Edits to a minibinder against a Streptomyces WhiB protein

The target is a WhiB family transcriptional regulator from Streptomyces.

Target sequence: MSETRGIATAQMPNWRTLAACADVVDPDVMFPKPSDAAGTARAKAVCSHCPVRDLCLADALADEGGKTKDRRHGVLGGLTPAQRYGLYNRLRMRQKKQAAA

Starting binder: MTRVERIIAEFVERVRRFFEENAGEPSPQFYADHVVEEQRGVRRSVPADFSPEEEHELARLLMRAGIEAFREIRRRLAA

The predicted pose of the binder on its target:
Amino acid sequence: MSETRGIATAQMPNWRTLAACADVVDPDVMFPKPSDAAGTARAKAVCSHCPVRDLCLADALADEGGKTKDRRHGVLGGLTPAQRYGLYNRLRMRQKKQAAA
Amino acid sequence: MTRVERIIAEFVERVRRFFEENAGEPSPQFYADHVVEEQRGVRRSVPADFSPEEEHELARLLMRAGIEAFREIRRRLAA
């Protein structure tokens, strides 16, 4: 009988190597102009099949911090720059309520 | 060469050197974590006088270069 070798979970690749956008022919599809509704829908469709979409979104928010929406770029984690800015504001307001309680 | 193009070329070169200098490392996550930290460093070091267009172009090309680096890491896993 062949001995089965396991790969330790600590050696799994960074989640970004599993991202659906890493498999697209042209990564620029993730950077539609804000006025390009069809381009935005295409970018979101890429993210809709991504197994690490939620991790991608969390990472984008952490990296962007308190940037205003014009300082955010690309469709990341299924959300546009404006949507990520809105989410950041909602999360920040929740944190302020919890701290004040 | 534009400022954006120079920044990206330097990022690509730093990543290439890191991969070469650490070629014996068995953990793909070691390489991926470094690529991420380099990308973050680039985004944090954006010159204050960049136009919105320059920032958008930098973000686009940085993602492209990062994805190419992640594809290289995946190729190492497949080998």
């Amino acid at each position: 009988m062949s001995e089965t070798r396991g790969i330790a979970t600590a050696q799994m690749p960074n989640w970004r190597t599993l991202a659906a956008c890493a498999d697209v022919v042209d990564p620029d599809v993730m950077f539609p102009k804000p006025s390009d509704a069809a381009g935005t829908a295409r970018a979101k469709a890429v993210c809709s099949h991504c197994p690490v979409r939620d991790l991608c979104l969390a990472d984008a928010l952490a990296d962007e911090g308190g940037k205003t929406k014009d300082r955010r770029h690309g469709v990341l984690g299924g959300l546009t720059p404006a949507q990520r800015y809105g989410l950041y504001n909602r999360l920040r307001m929740r944190q302020k309520k919890q701290a004040a309680a | 060469m534009t400022r954006v193009e120079r920044i990206i070329a330097e990022f690509v070169e730093r990543v290439r050197r890191f991969f070469e200098e650490n070629a014996g490392e068995p953990s793909p996550q070691f390489y991926a974590d470094h690529v991420v930290e380099e990308q973050r460093g680039v985004r944090r070091s954006v010159p204050a006088d960049f136009s919105p267009e320059e920032e958008h172009e930098l973000a686009r090309l940085l993602m492209r270069a990062g994805i190419e680096a992640f594809r290289e890491i995946r190729r190492r896993l497949a080998a």

All structures and outcomes here are computed predictions of the interface, with no experiment behind them.

1. D33S+A59M changes two helices of the binder: Asp33 in helix 2 hydrogen-bonds to target Asn14, and Ala59 in helix 3 rests against target Phe31 and His73. The variant comes out ahead of the start in the prediction and becomes the current lead. Ser33 only grazes Asn14, Met59 keeps both ring contacts, and binder Phe50 and Pro52 now engage the target's Asp70–Arg71 loop. A flexible methionine may cover the rings better than alanine, though neither edit is tested alone.

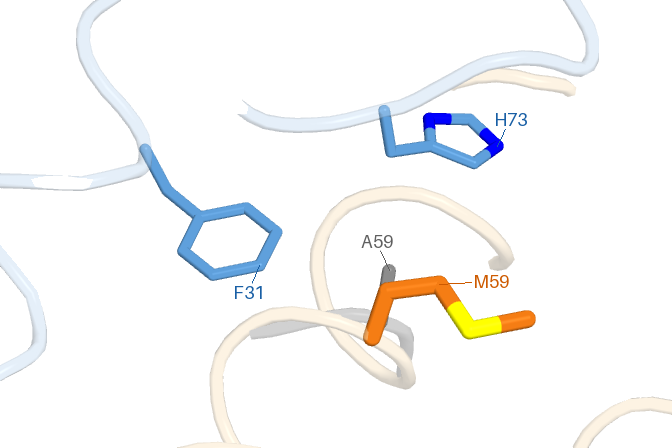
A59M beside target Phe31 and His73, with the old side chain gray, the new one orange and target residues blue. In every panel, a dashed line is a polar contact in that particular model; the text counts only contacts that most of the models share.

2. R40L replaces a helix 2 arginine that forms a salt bridge with target Asp59 but also sits near the positive target Arg16. In the prediction it comes out behind the current lead. Leu40 finds no lasting partner, binder Gln29 leaves target Pro13, and binder Arg44 approaches target Arg5. Relieving one repulsion apparently does not make up for these changes and the lost bridge.

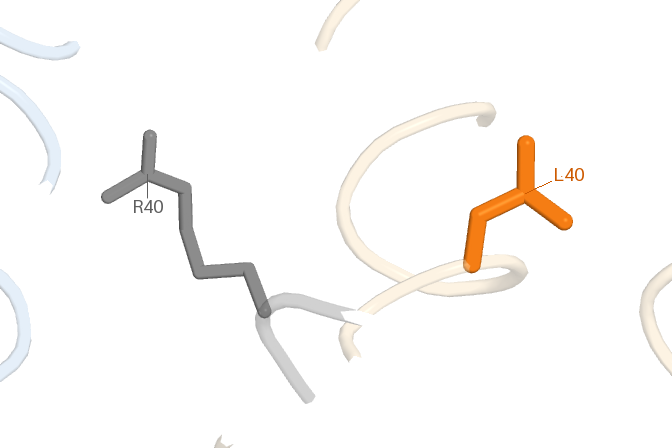
R40L, with the old binder overlaid on the new pose and no target residue near enough to draw.

3. R74L removes the helix 3 arginine that pairs with target Asp23. The result is about level with the current lead, so Arg74 stays. Leu74 makes no consistent contact, which suggests that this salt bridge adds little.

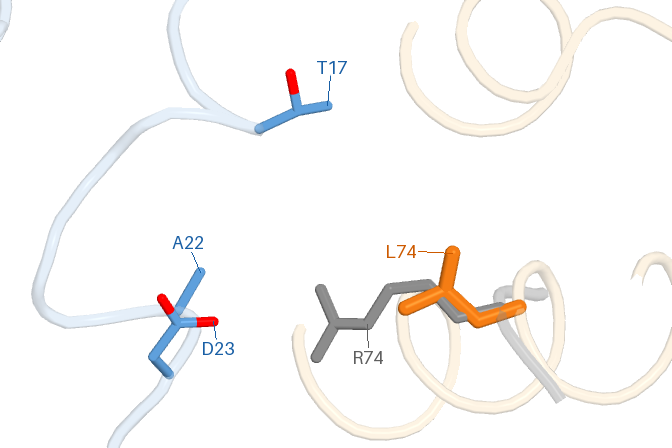
R74L with target Thr17, Ala22 and Asp23.

4. R43Y+R60L alters two salt bridges: Arg43 in helix 2 pairs with target Asp63, while Arg60 in helix 3 pairs with target Asp28 and lies against target Phe31. This variant comes out far behind in the prediction. The binder cannot be placed reliably, so there are no new contacts to interpret. Losing both charge pairs is a plausible cause, but the edits cannot be separated.

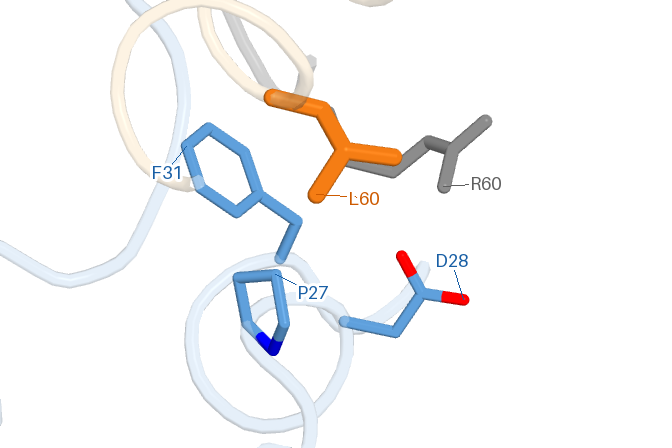
R60L with target Pro27, Asp28 and Phe31.

5. R40D+I67V reverses the charge near target Arg16 and Asp59, and shortens a helix 3 side chain touching target Ala22 and Pro27. The pair comes out ahead in the prediction, and both edits are carried forward. Asp40 forms a salt bridge with Arg16 and Val67 keeps its neighbours, although binder Arg43 leaves target Asp63 and moves near Arg16. Turning repulsion into attraction, which leucine could not do, is a likely benefit, but the valine may also contribute.

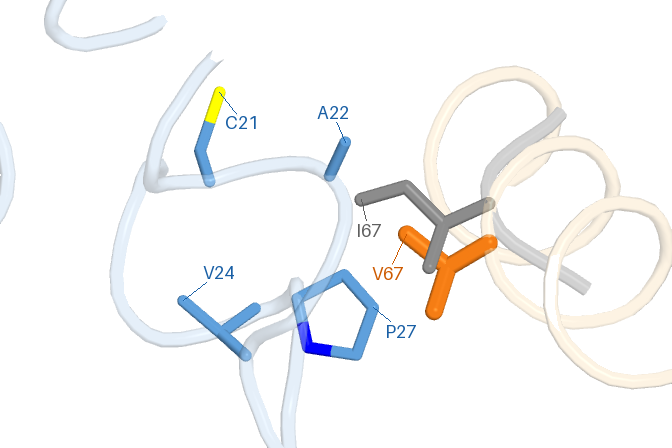
I67V with target Cys21, Ala22, Val24 and Pro27.

6. R60Y puts an aromatic ring in place of the arginine spanning target Asp28 and Phe31. The prediction leaves it far behind the current lead. Tyr60 touches both and hydrogen-bonds to Asp28, but binder Val67 loses target Ala22, and binder Arg71 loses its bond to the backbone of target Val24. A neutral hydroxyl seems a poor substitute for a positive charge here.

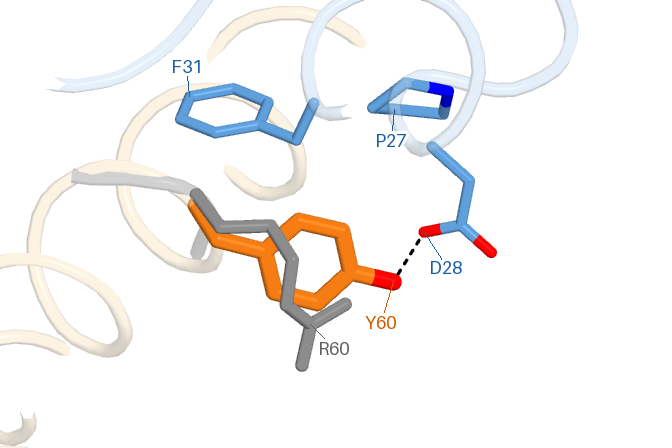
R60Y with target Pro27, Asp28 and Phe31.

7. M63H changes a helix 3 methionine nestled against target Pro27, Met30 and Phe31. It comes out ahead in the prediction and joins the current lead. His63 gives up Met30, keeps the other two, and meets target Cys21, hydrogen-bonding to its backbone. Binder Gln29 also gains a hydrogen bond to target Thr17. Histidine probably suits this spot because its ring can both pack and satisfy a polar backbone group.

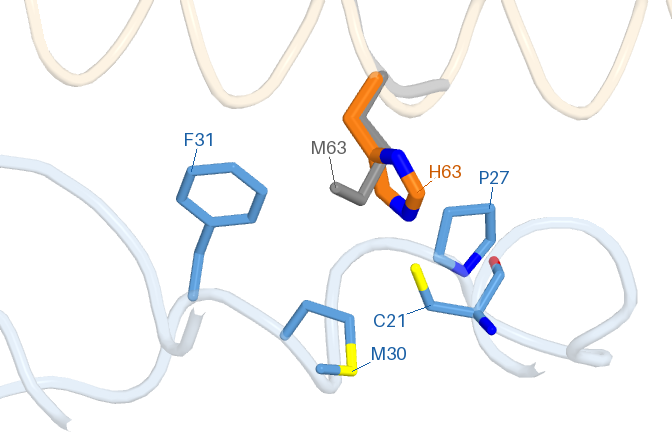
M63H with target Cys21, Pro27, Met30 and Phe31.

8. Q29M replaces that helix 2 glutamine bonded to target Thr17. The variant falls far behind in the prediction. Met29 only brushes target Arg16 and Asp59, and the binder shifts, making new hydrogen bonds elsewhere while its Val36 and Asp40 lose Arg16. The glutamine amide may help hold helix 2 in position, a job methionine is poorly equipped for.

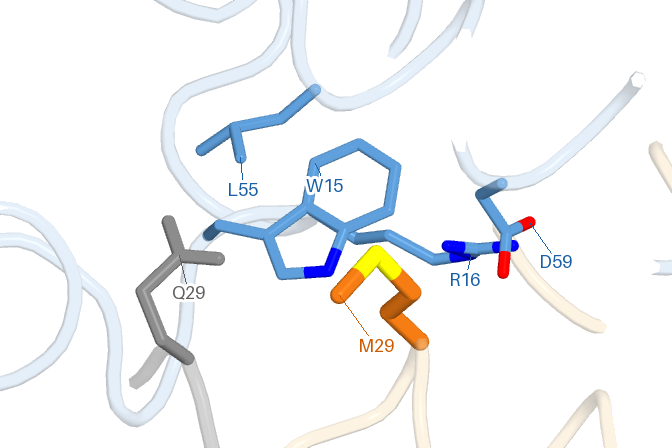
Q29M, with the old binder overlaid on the new pose, near target Trp15, Arg16, Leu55 and Asp59.

9. F70G removes a helix 3 ring that leans on target Ala22. In the prediction this comes out ahead, and the edit is kept. Gly70 has no persistent target contact. The contacts do not explain the gain, and glycine usually makes a helix less stable.

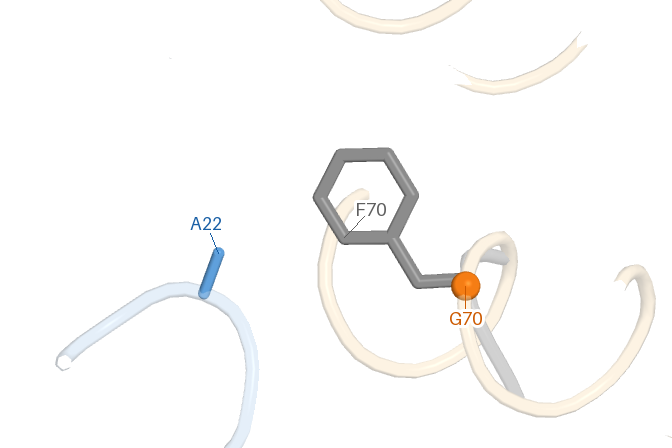
F70G beside target Ala22.

10. F50M+R64N edits loop residue Phe50, whose backbone bonds to target Arg71, and helix 3 residue Arg64, which bridges target Asp26 and Asp28 and touches Pro27 between them. Together they come out behind in the prediction. Met50 retains the backbone bond, while Asn64 keeps Pro27 and trades the salt bridges for a hydrogen bond to Asp28. Binder His63 also loses its bond to target Cys21, a possible cost that cannot be assigned to either edit.

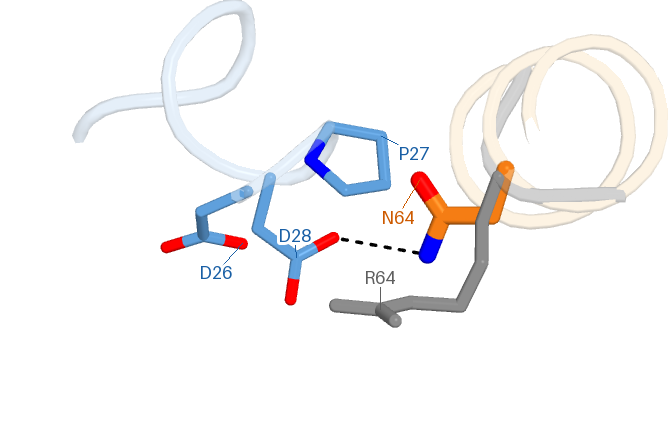
R64N with target Asp26, Pro27 and Asp28.

11. R64K offers target Asp26, Pro27 and Asp28 a different positive side chain. It comes out roughly even, and the current lead is unchanged. Lys64 touches Pro27 but forms neither salt bridge, so those bridges appear dispensable.

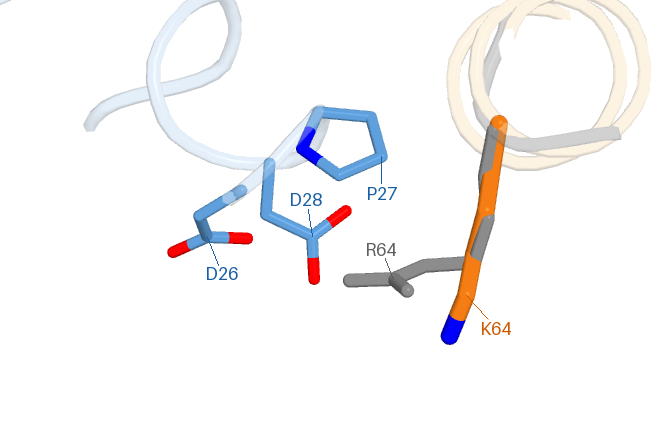
R64K with target Asp26, Pro27 and Asp28.

12. R60K+R64L changes both binder arginines that pair with target Asp28. The prediction puts this variant far behind. Lys60 still bridges Asp28 and touches target Pro27 and Phe31, while Leu64 keeps only Pro27. Binder His63 and Val67 lose Pro27, and binder Val36 loses target Thr17. Charge alone at position 60 may not preserve the surrounding packing, though the leucine could share the blame.

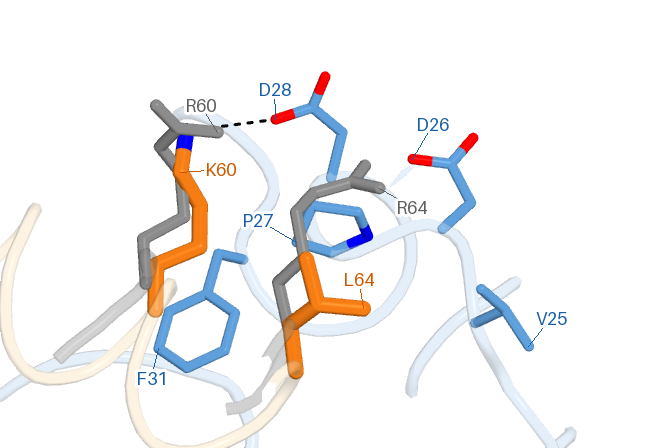
R60K+R64L with target Val25, Asp26, Pro27, Asp28 and Phe31.

13. E25D+R64A shortens a loop glutamate with no regular target partner and trims the arginine facing target Asp26, Pro27 and Asp28. The outcome is about level, and neither edit is kept. Binder Asp25 remains unengaged, and Ala64 still touches Pro27. This again suggests that position 64 can do without its charge.

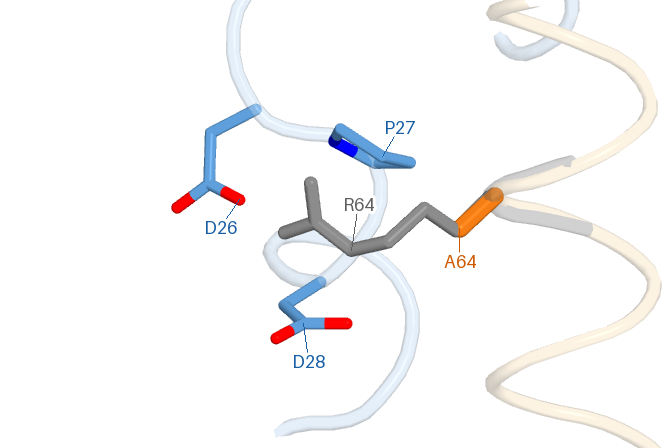
R64A with target Asp26, Pro27 and Asp28.

14. F30V+R64F shrinks Phe30, a helix 2 residue without sustained target contact, and puts a ring where Arg64 meets the same target aspartates. It comes out behind in the prediction. Val30 gains no partner, Phe64 keeps only target Pro27, and binder Asp40 adds packing against target Arg16. Since alanine is tolerated at 64, the cause may be nonpolar bulk beside acidic groups, or poorer packing within the binder at 30.

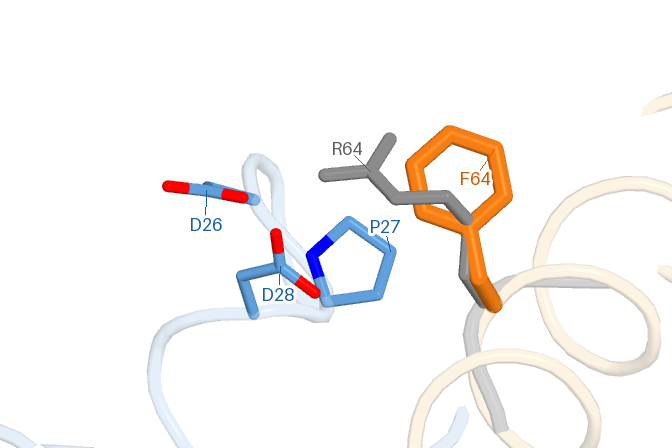
R64F with target Asp26, Pro27 and Asp28.

15. E55M replaces a helix 3 glutamate that lies against target Arg71 and His73, forming a salt bridge with the first and a hydrogen bond with the second. This single edit lands far behind in the prediction. Met55 retains only packing against His73, and binder Val36 loses target Thr17. Methionine has similar reach, so the carboxylate is probably what matters.

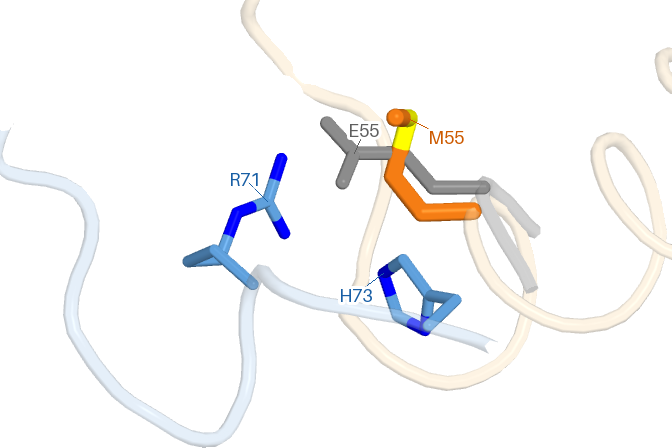
E55M with target Arg71 and His73.

16. H56N swaps out a helix 3 ring that contacts target Phe31 and His73. The prediction is essentially a tie, and His56 stays. Asn56 loses Phe31 but still touches His73 and hydrogen-bonds to it, so the gain may offset the loss.

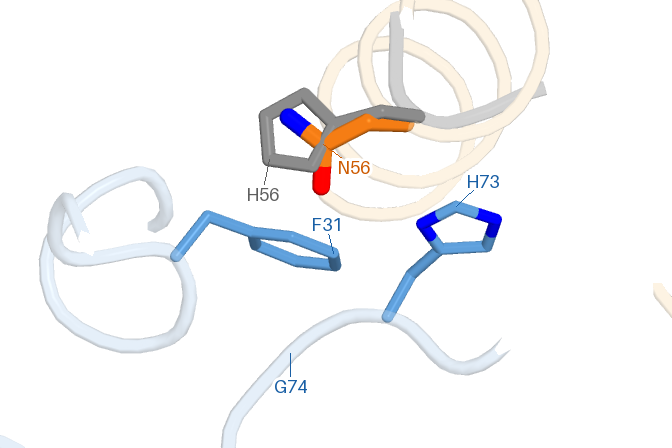
H56N with target Phe31, His73 and Gly74.

17. F30Y adds a hydroxyl to binder Phe30, which has no lasting hold on the target. It comes out about even with the current lead and is not carried forward. Tyr30 finds no partner either, consistent with a conservative change outside the interface.

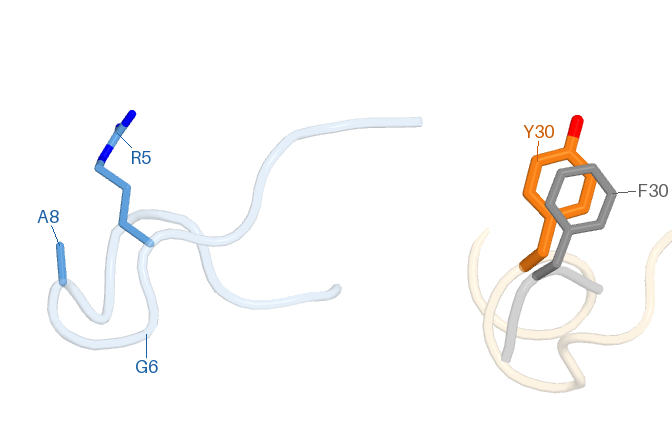
F30Y with target Arg5, Gly6 and Ala8.

18. Q29K+S33Y changes two helix 2 residues at target Thr17, which Gln29 hydrogen-bonds to and Ser33 just skims. The pair comes out far behind in the prediction. Lys29 scarcely reaches target Arg16, Tyr33 has no stable contact, and the binder moves. Its Val36 loses Arg16 and Thr17, and its Asp40 loses the salt bridge. The resemblance to Q29M points to the missing glutamine, although the bulky tyrosine may add to it.

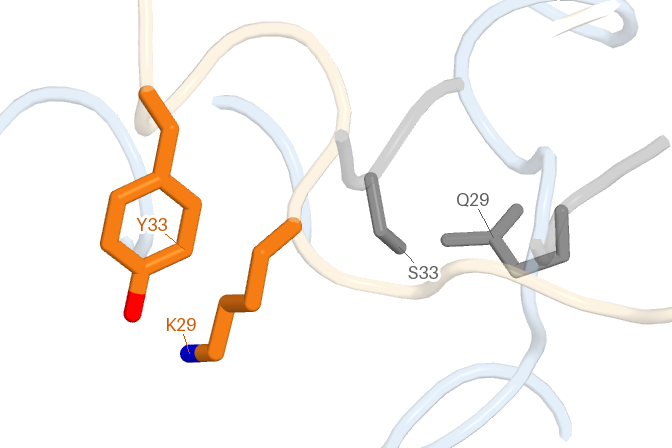
Q29K+S33Y, with the old binder overlaid on the new pose and no target residue near enough to draw.

The best design overall is variant 9, carrying D33S+R40D+A59M+M63H+I67V+F70G. It comes out far ahead of the start in the prediction, with a confidently modelled interface.

Final binder: MTRVERIIAEFVERVRRFFEENAGEPSPQFYASHVVEEQDGVRRSVPADFSPEEEHELMRLLHRAGVEAGREIRRRLAA

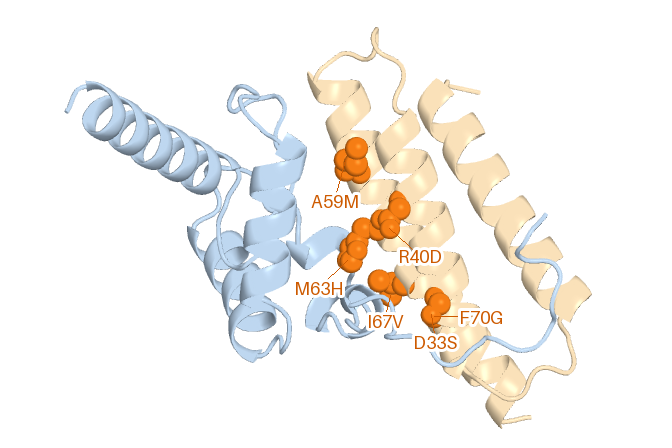
The final complex, with the target pale blue, the binder pale orange and side chains that differ from the start as orange spheres.

The predictions favor a binder whose helix 3 combines charge pairs with close packing. The clearest needs are a carboxylate at 55 for target Arg71 and His73, and arginine at 60 for target Asp28 and Phe31. Histidine is preferred to methionine at 63, where it can bond to the backbone of target Cys21. Met59 against the target's rings and Val67 against target Ala22 and Pro27 fit well, though each arrives with another edit.

On helix 2, the predictions favor glutamine at 29 for target Thr17, with nonpolar Val36 and, probably, an acidic residue at 40 holding target Arg16. Binder positions 56 and 74 tolerate the replacements tried, 70 needs no ring, and 64 accepts lysine or alanine, although variants with asparagine, leucine or phenylalanine there fall behind alongside other edits. Above all, the predictions argue against trading the polar groups at 29, 55 and 60 for nonpolar or aromatic side chains.